Biochemist: The target is a thioredoxin-like fold domain-containing protein from Breznakiellaceae, possibly just one domain of it, and the binder is a 70-residue minibinder.

Target: MHSIEIYGYGDQEICSGCEGHCGDCAPGAKKATRLLVSEFESLISKTDFSGDVRFYEATEENLRRNEDVRKILTMADLAPAIVLDGKLLFLGGFSPEGLVEEVKKRI

Starting design: MTELIKKIARAVLEHARRGGNRGLRQVFYREVARAMDADGDAEDDEELLEQAEELLEIIIKAVENRQKQQ

Here is the predicted structure of the unmutated complex.
């Protein structure tokens, strides 16, 4: 039973083609975080993944859930942050397909 | 200042993407030194370093988390 938490800003456009922040990506490669999260949720639901996937808008209330995420997002603006089973793994962006692969490697 | 912290954190993250934790502290202290030279205010440098080190440790931990599960 696993937990995936994604913290960020739903309307923020991020690079969809690489893990982590990708400031140089082509304009067509950027998508709103909420869209990438939705695509990720759809893809991982078609796998044998057993667990929960949650998106948390980076409000003060939600950031109290994870101190490292709070610091990174408030001080360094490196959203989104990907947390698997309580461990922060990725910062700055993701592709939905790539994130499914990275999660599957680690469960 | 906040903008200097963001620049340092981005440089550290970009380096971590290419090489993991190898050389990451060297990159960090290089960027901190550059930021301190640009700032010119020695009293703010201690606070900048403390905040930036806190973020460095979080980034190092994230890279380690990714590697430990492989």
């Amino acid at each position: 039973m696993h937990s995936i938490e994604i913290y960020g800003y739903g309307d923020q456009e991020i690079c969809s083609g690489c893990e982590g922040h990708c400031g140089d990506c082509a304009p067509g490669a950027k998508k709103a975080t909420r869209l990438l999260v939705s695509e990720f949720e759809s893809l991982i639901s078609k796998t044998d993944f057993s667990g929960d996937v949650r998106f948390y808008e980076a409000t003060e209330e939600n950031l109290r859930r994870n101190e490292d995420v709070r610091k990174i997002l408030t001080m360094a603006d490196l959203a989104p942050a990907i947390v698997l089973d309580g461990k922060l793994l990725f910062l700055g962006g993701f592709s939905p397909e790539g994130l499914v692969e990275e999660v599957k490697k680690r469960i | 200042m906040t903008e200097l912290i963001k620049k340092i954190a981005r440089a550290v993250l970009e380096h971590a993407r290419r090489g993991g934790n190898r050389g990451l502290r060297q990159v960090f202290y290089r960027e901190v030194a550059r930021a301190m030279d640009a700032d010119g205010d020695a009293e703010d440098d201690e606070e900048l370093l403390e905040q930036a080190e806190e973020l460095l440790e979080i980034i190092i931990k994230a890279v380690e988390n990714r590697q430990k599960q492989q």

Where do they meet?

Structural biologist: The binder's first and third helices lie across a patch of target helices, strands and loops. Its hydrophobic middle includes Ile72, Met75, Ala76, Leu78, Leu88 and Leu91, with charged Asp68, Lys71 and Arg106 around it. All structures and binding effects here are computed, not measured. Each mutant is compared with the parent, the best design so far.

Biochemist: Take the binder's glutamate 14 to aspartate, together with glutamine 51 to lysine.

Structural biologist: The pair is predicted to be neutral, so the parent stays. In helix 1, Glu14 only grazes the target's His21, and the shorter Asp14 has no steady partner. In helix 3, Lys51 rests against the target's Met75 as Gln51 does.

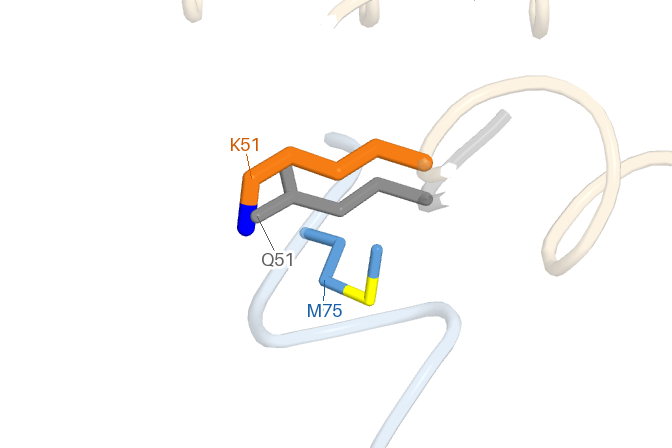
Glutamine 51 to lysine beside the target's Met75, with the old side chain gray, the new one orange and target residues blue. Throughout, dashed lines are the polar contacts of just the one model drawn; a bond that most other predictions lack is treated as absent in the text.

Biochemist: What about alanine 9 to glycine?

Structural biologist: It ranks about the same and is not kept. Ala9, in helix 1, brushes the target's Ala76 and Leu78; glycine brushes only Leu78. Elsewhere, the binder's Glu54 shifts its packing from Lys71 to Met75, and its Lys6 leaves Asp77.

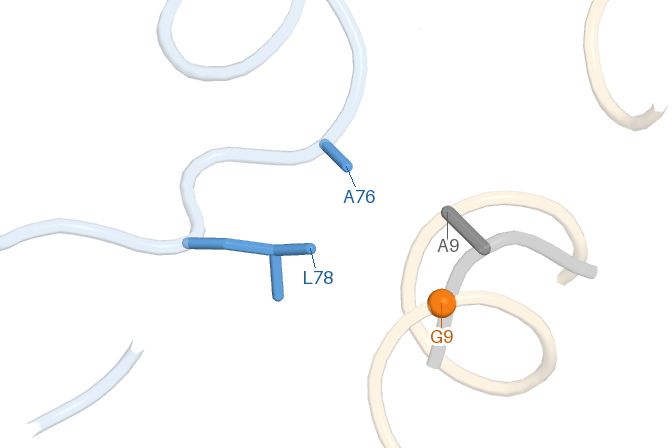
Alanine 9 to glycine, with the target's Ala76 and Leu78.

Biochemist: And arginine 17 to glutamine?

Structural biologist: Predicted affinity is higher, and this becomes the parent. Arg17, in helix 1, lies against the target's His21 and hydrogen-bonds to its backbone, whereas Gln17 only skims the target's Glu19 and Leu91. Those contacts don't explain the gain, though a shorter, uncharged side chain may be easier to accommodate beside that loop.

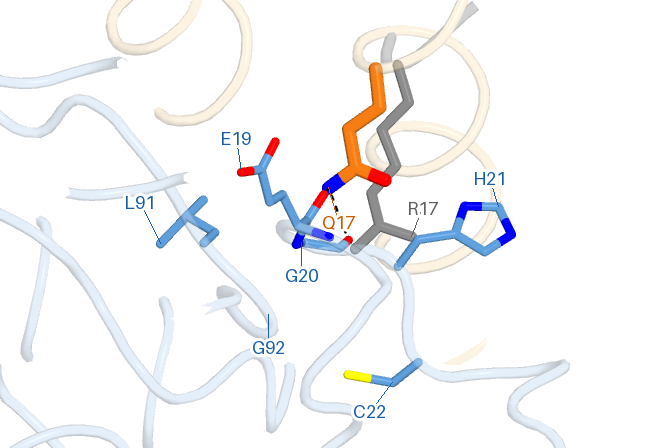
Arginine 17 to glutamine, with target residues including Glu19, His21 and Leu91.

Biochemist: How does glutamine 69 to histidine fare?

Structural biologist: Predicted affinity is essentially unchanged, so glutamine stays. Either side chain, at the end of helix 3, leans on the target's Arg106, and the ring adds no new partner.

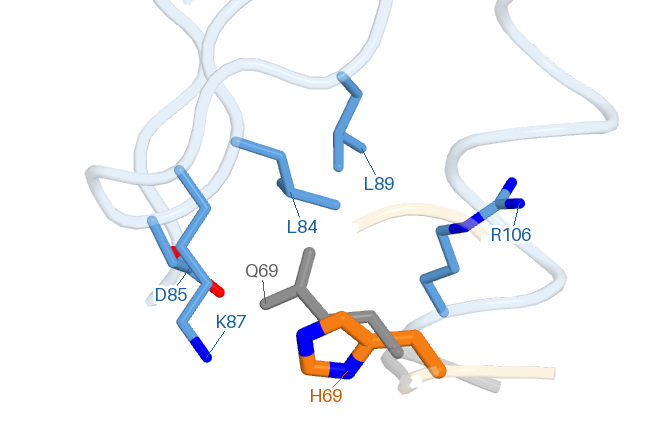
Glutamine 69 to histidine, with target residues including Lys87, Leu89 and Arg106.

Biochemist: Arginine 66 to tyrosine?

Structural biologist: That mutant is inferior by the score and is dropped. Arg66, in helix 3, lies along the target's Leu89 and Phe90 and hydrogen-bonds to the Leu89 backbone. Tyrosine keeps Phe90 and the bond from its own backbone to Arg106, and reaches the target's Glu102, but loses Leu89 entirely. The binder's Ala9 also settles against Ala76. The likely cost is the hold on the strand, which suits arginine's long, flexible hydrogen-bond donor.

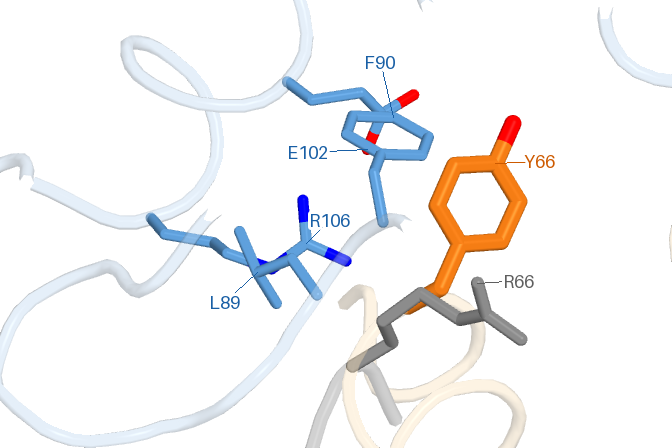
Arginine 66 to tyrosine, with the target's Leu89, Phe90, Glu102 and Arg106.

Biochemist: What happens with glutamate 54 to methionine plus leucine 55 to valine?

Structural biologist: Together they are predicted to be beneficial, and both carry forward. In this parent, Glu54 of helix 3 makes only glancing contact with the target's Lys71 and Met75; Met54 nestles against Met75. Val55 retains leucine's contacts with Ile72, Met75 and Ala76 but gives up Lys71. The binder's Ala9 also closes onto Ala76 and Leu78. Nonpolar cover for Met75 and a more compact neighbor may improve the fit, but neither mutation can be credited alone.

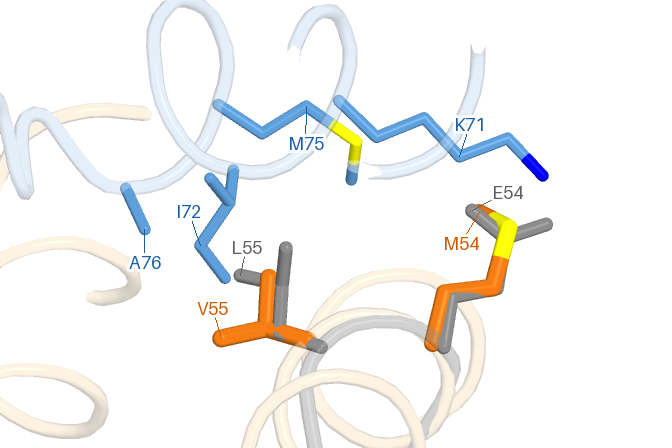
Glutamate 54 to methionine and leucine 55 to valine, with the target's Lys71, Ile72, Met75 and Ala76.

Biochemist: And alanine 9 to glycine on this parent?

Structural biologist: Here it ranks better and is adopted. Gly9 trades alanine's packing against the target's Ala76 and Leu78 for a light touch on Leu78, while the binder's Ile5 gains Met75 and its Ala62 gains Leu89. With Met54 and Val55 present, removing the methyl group perhaps lets the helices seat more closely. The same mutation is neutral without them, so background matters.

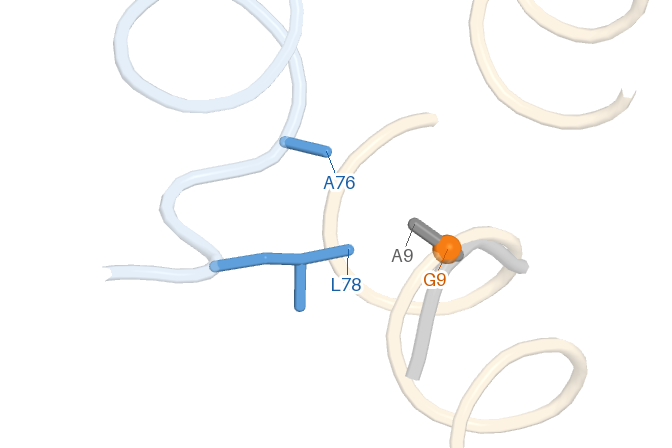
Alanine 9 to glycine, shown with Ala76 and Leu78 of the target.

Biochemist: What about alanine 11 to glycine?

Structural biologist: By the model, it is less likely to bind, so alanine stays. Neither residue has a steady target contact. Glycine's flexibility generally destabilizes helices, and here it may weaken helix 1 with nothing gained in return.

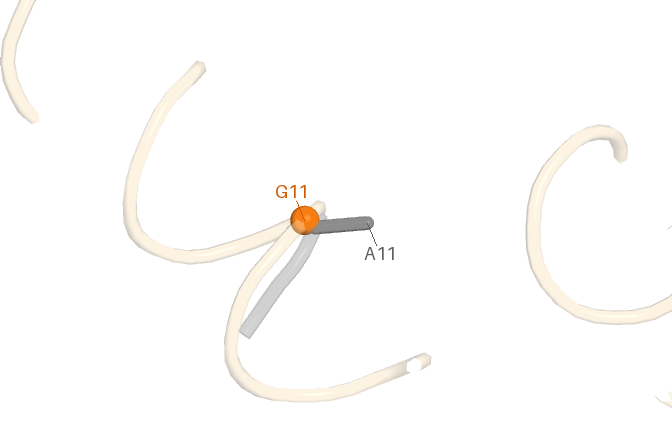
Alanine 11 to glycine, with no target residue near enough to draw.

Biochemist: Arginine 34 to glutamate?

Structural biologist: The charge reversal is predicted to be neutral and is not retained. This helix 2 position is off the interface either way. The binder's Arg10 picks up the target's Leu78, without evident benefit.

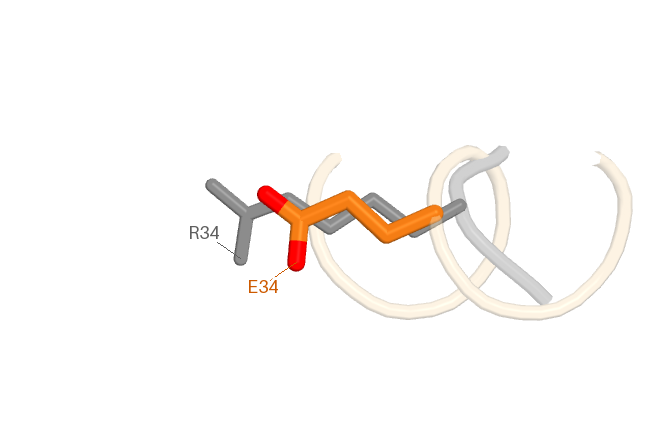
Arginine 34 to glutamate, with no target residue close enough to show.

Biochemist: How about threonine 2 to alanine?

Structural biologist: It is level with the parent by the score, so threonine remains. Both residues, at the start of helix 1, merely graze the target's Met75, leaving little to gain or lose.

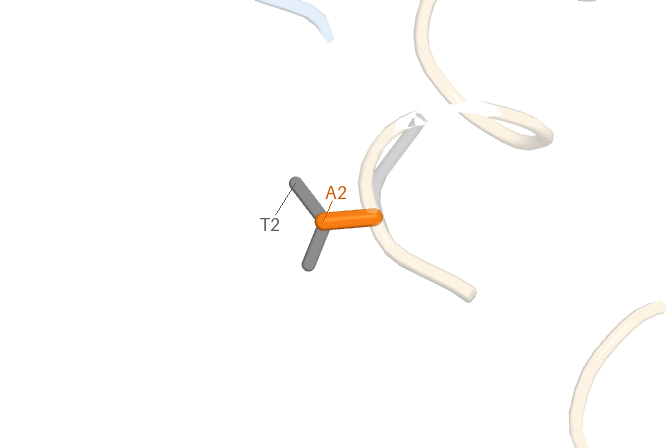
Threonine 2 to alanine, with no target residue within drawing range.

Biochemist: And leucine 13 to isoleucine?

Structural biologist: Predicted affinity is far lower, and leucine stays. Both isomers sit against the target's Leu78 and Leu91, while the binder's Ile5 loses Met75 and its Arg10 gains Leu78. That hardly accounts for so large a drop. Isoleucine branches nearer the backbone, which may fit poorly between those leucines and nudge helix 1 out of place.

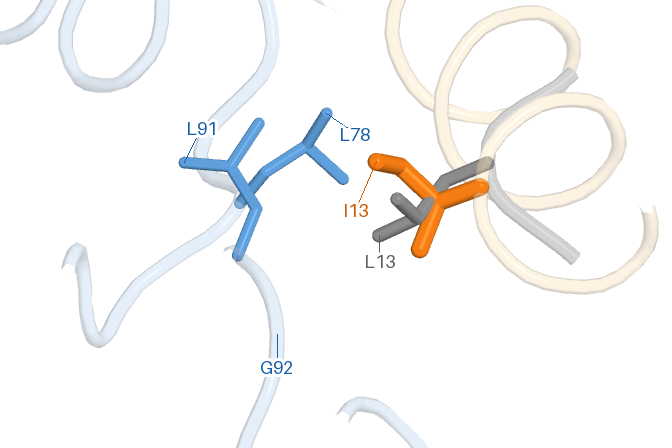
Leucine 13 to isoleucine, with the target's Leu78, Leu91 and Gly92.

Biochemist: What does glycine 19 to glutamate do?

Structural biologist: The mutant is superior by the score and becomes the parent. The binder's residue 19 has no steady target contact before or after, so the effect is presumably indirect. Glutamate favors a helix more than glycine does and may firm up helix 1.

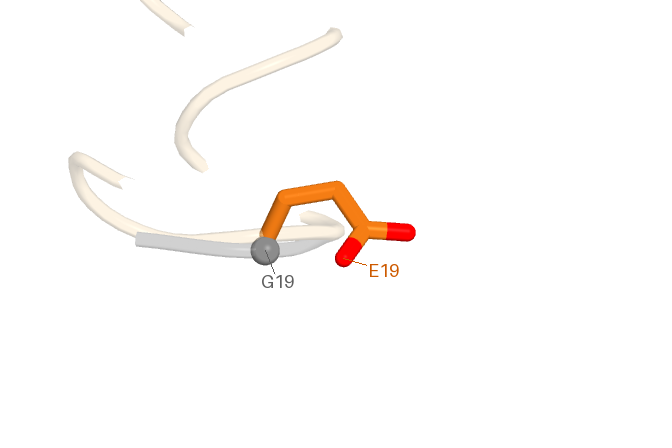
The binder's glycine 19 to glutamate, with no target residue near enough to draw.

Biochemist: Glycine 9 to phenylalanine, with glutamate 14 to glutamine?

Structural biologist: The combination is predicted to be deleterious, and neither is kept. Phe9 presses on the target's Ala76 instead of brushing Leu78, and Gln14 loses glutamate's faint contact with Cys22 and Gly23. The binder's Ile59 gains Ile72, but Lys6 leaves Ala76, Met54 leaves Met75, and Gln17 loses a hydrogen bond to the Leu91 backbone that it makes in this parent. The bulky ring may wedge the surfaces apart, though its effect isn't isolated from that of Gln14.

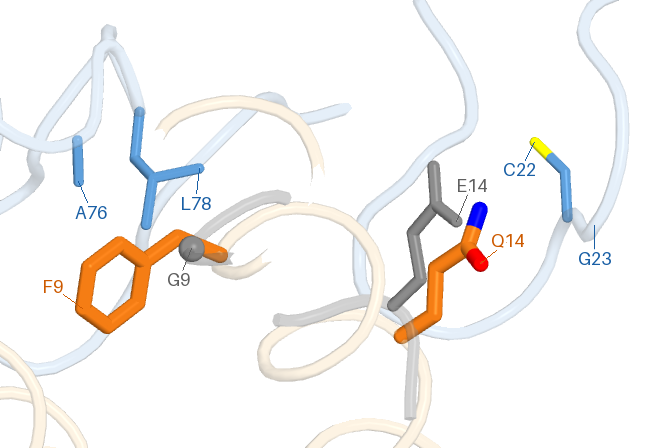
Glycine 9 to phenylalanine and glutamate 14 to glutamine, with the target's Cys22, Gly23, Ala76 and Leu78.

Biochemist: Isoleucine 60 to methionine?

Structural biologist: It ranks alongside the parent, which stays. Neither side chain engages the target from this spot in helix 3. The binder's Gln70 loses touch with Arg106, apparently at little cost.

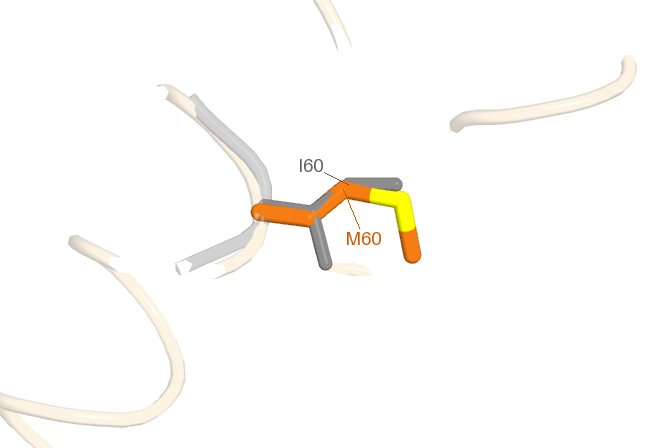
Isoleucine 60 to methionine, with no target residue close enough to show.

Biochemist: What about alanine 62 to valine?

Structural biologist: By the model, it is about as likely to bind, and alanine remains. Ala62, in helix 3, meets the target's Leu88, while valine also reaches Leu89 and Leu91. The extra contact may be offset by valine's weaker preference for helices.

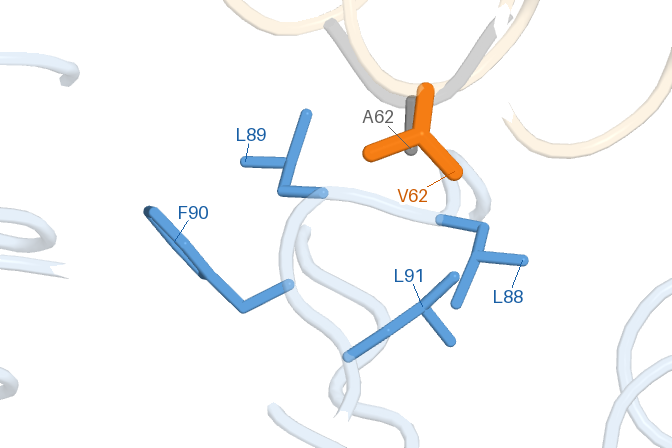
Alanine 62 to valine, with the target's Leu88, Leu89, Phe90 and Leu91.

Biochemist: And glutamine 51 to arginine?

Structural biologist: That is predicted to be neutral, so glutamine stays. Arginine lies against the target's Met75 just as glutamine and lysine do, suggesting that the side chain's carbon stem matters more than its tip.

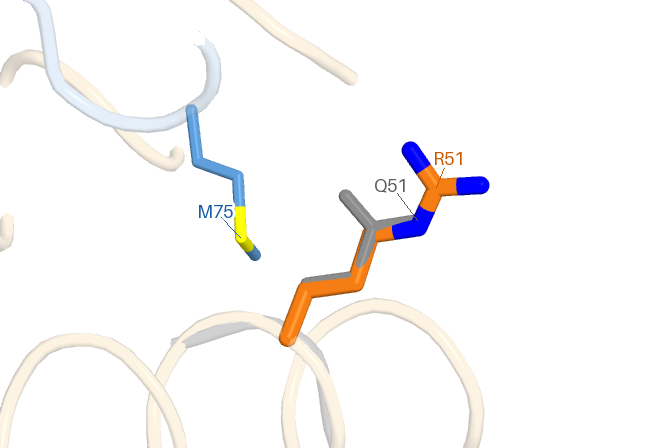
Glutamine 51 to arginine, with the target's Met75.

Biochemist: Which design is best overall?

Structural biologist: The one with Gly9, Gln17, Glu19, Met54 and Val55. It ranks far better than the start, and its predicted interface is confident.

Final design: MTELIKKIGRAVLEHAQREGNRGLRQVFYREVARAMDADGDAEDDEELLEQAEMVLEIIIKAVENRQKQQ

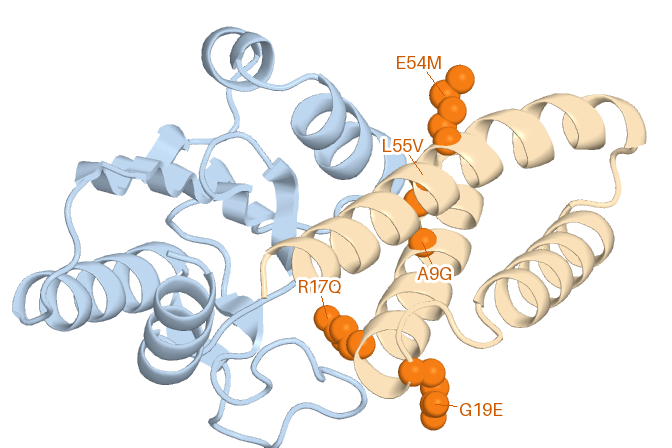
The final complex, with the target pale blue, the binder pale orange and side chains that differ from the start as orange spheres.

Biochemist: So what does this target want from a binder?

Structural biologist: The predictions favor a close-fitting hydrophobic center. The binder's Ile5, Met54, Val55 and Ile58 cover the target helix bearing Ile72 and Met75, and Leu13 meets the target's Leu78 and Leu91. Position 9 does best as glycine once Met54 and Val55 are present, and position 62 accepts alanine or valine against Leu88.

Around that center, they favor polar side chains that reach the target's backbone: Gln17 to Gly20 and Leu91, Asn65 to Leu88, and Arg66 to Leu89. The binder's Lys61 forms a salt bridge with Asp68, and its Lys6 lies against Ala76 and Asp77, although these lysines, like Ile5, Ile58 and Asn65, are never varied. Positions 2, 34, 51, 60 and 69 tolerate the substitutions tried.

The predictions argue against isoleucine at 13 above all, and also against tyrosine at 66, arginine at 17, glycine at the noncontacting helix positions 11 and 19, and, less certainly, a bulky ring at 9.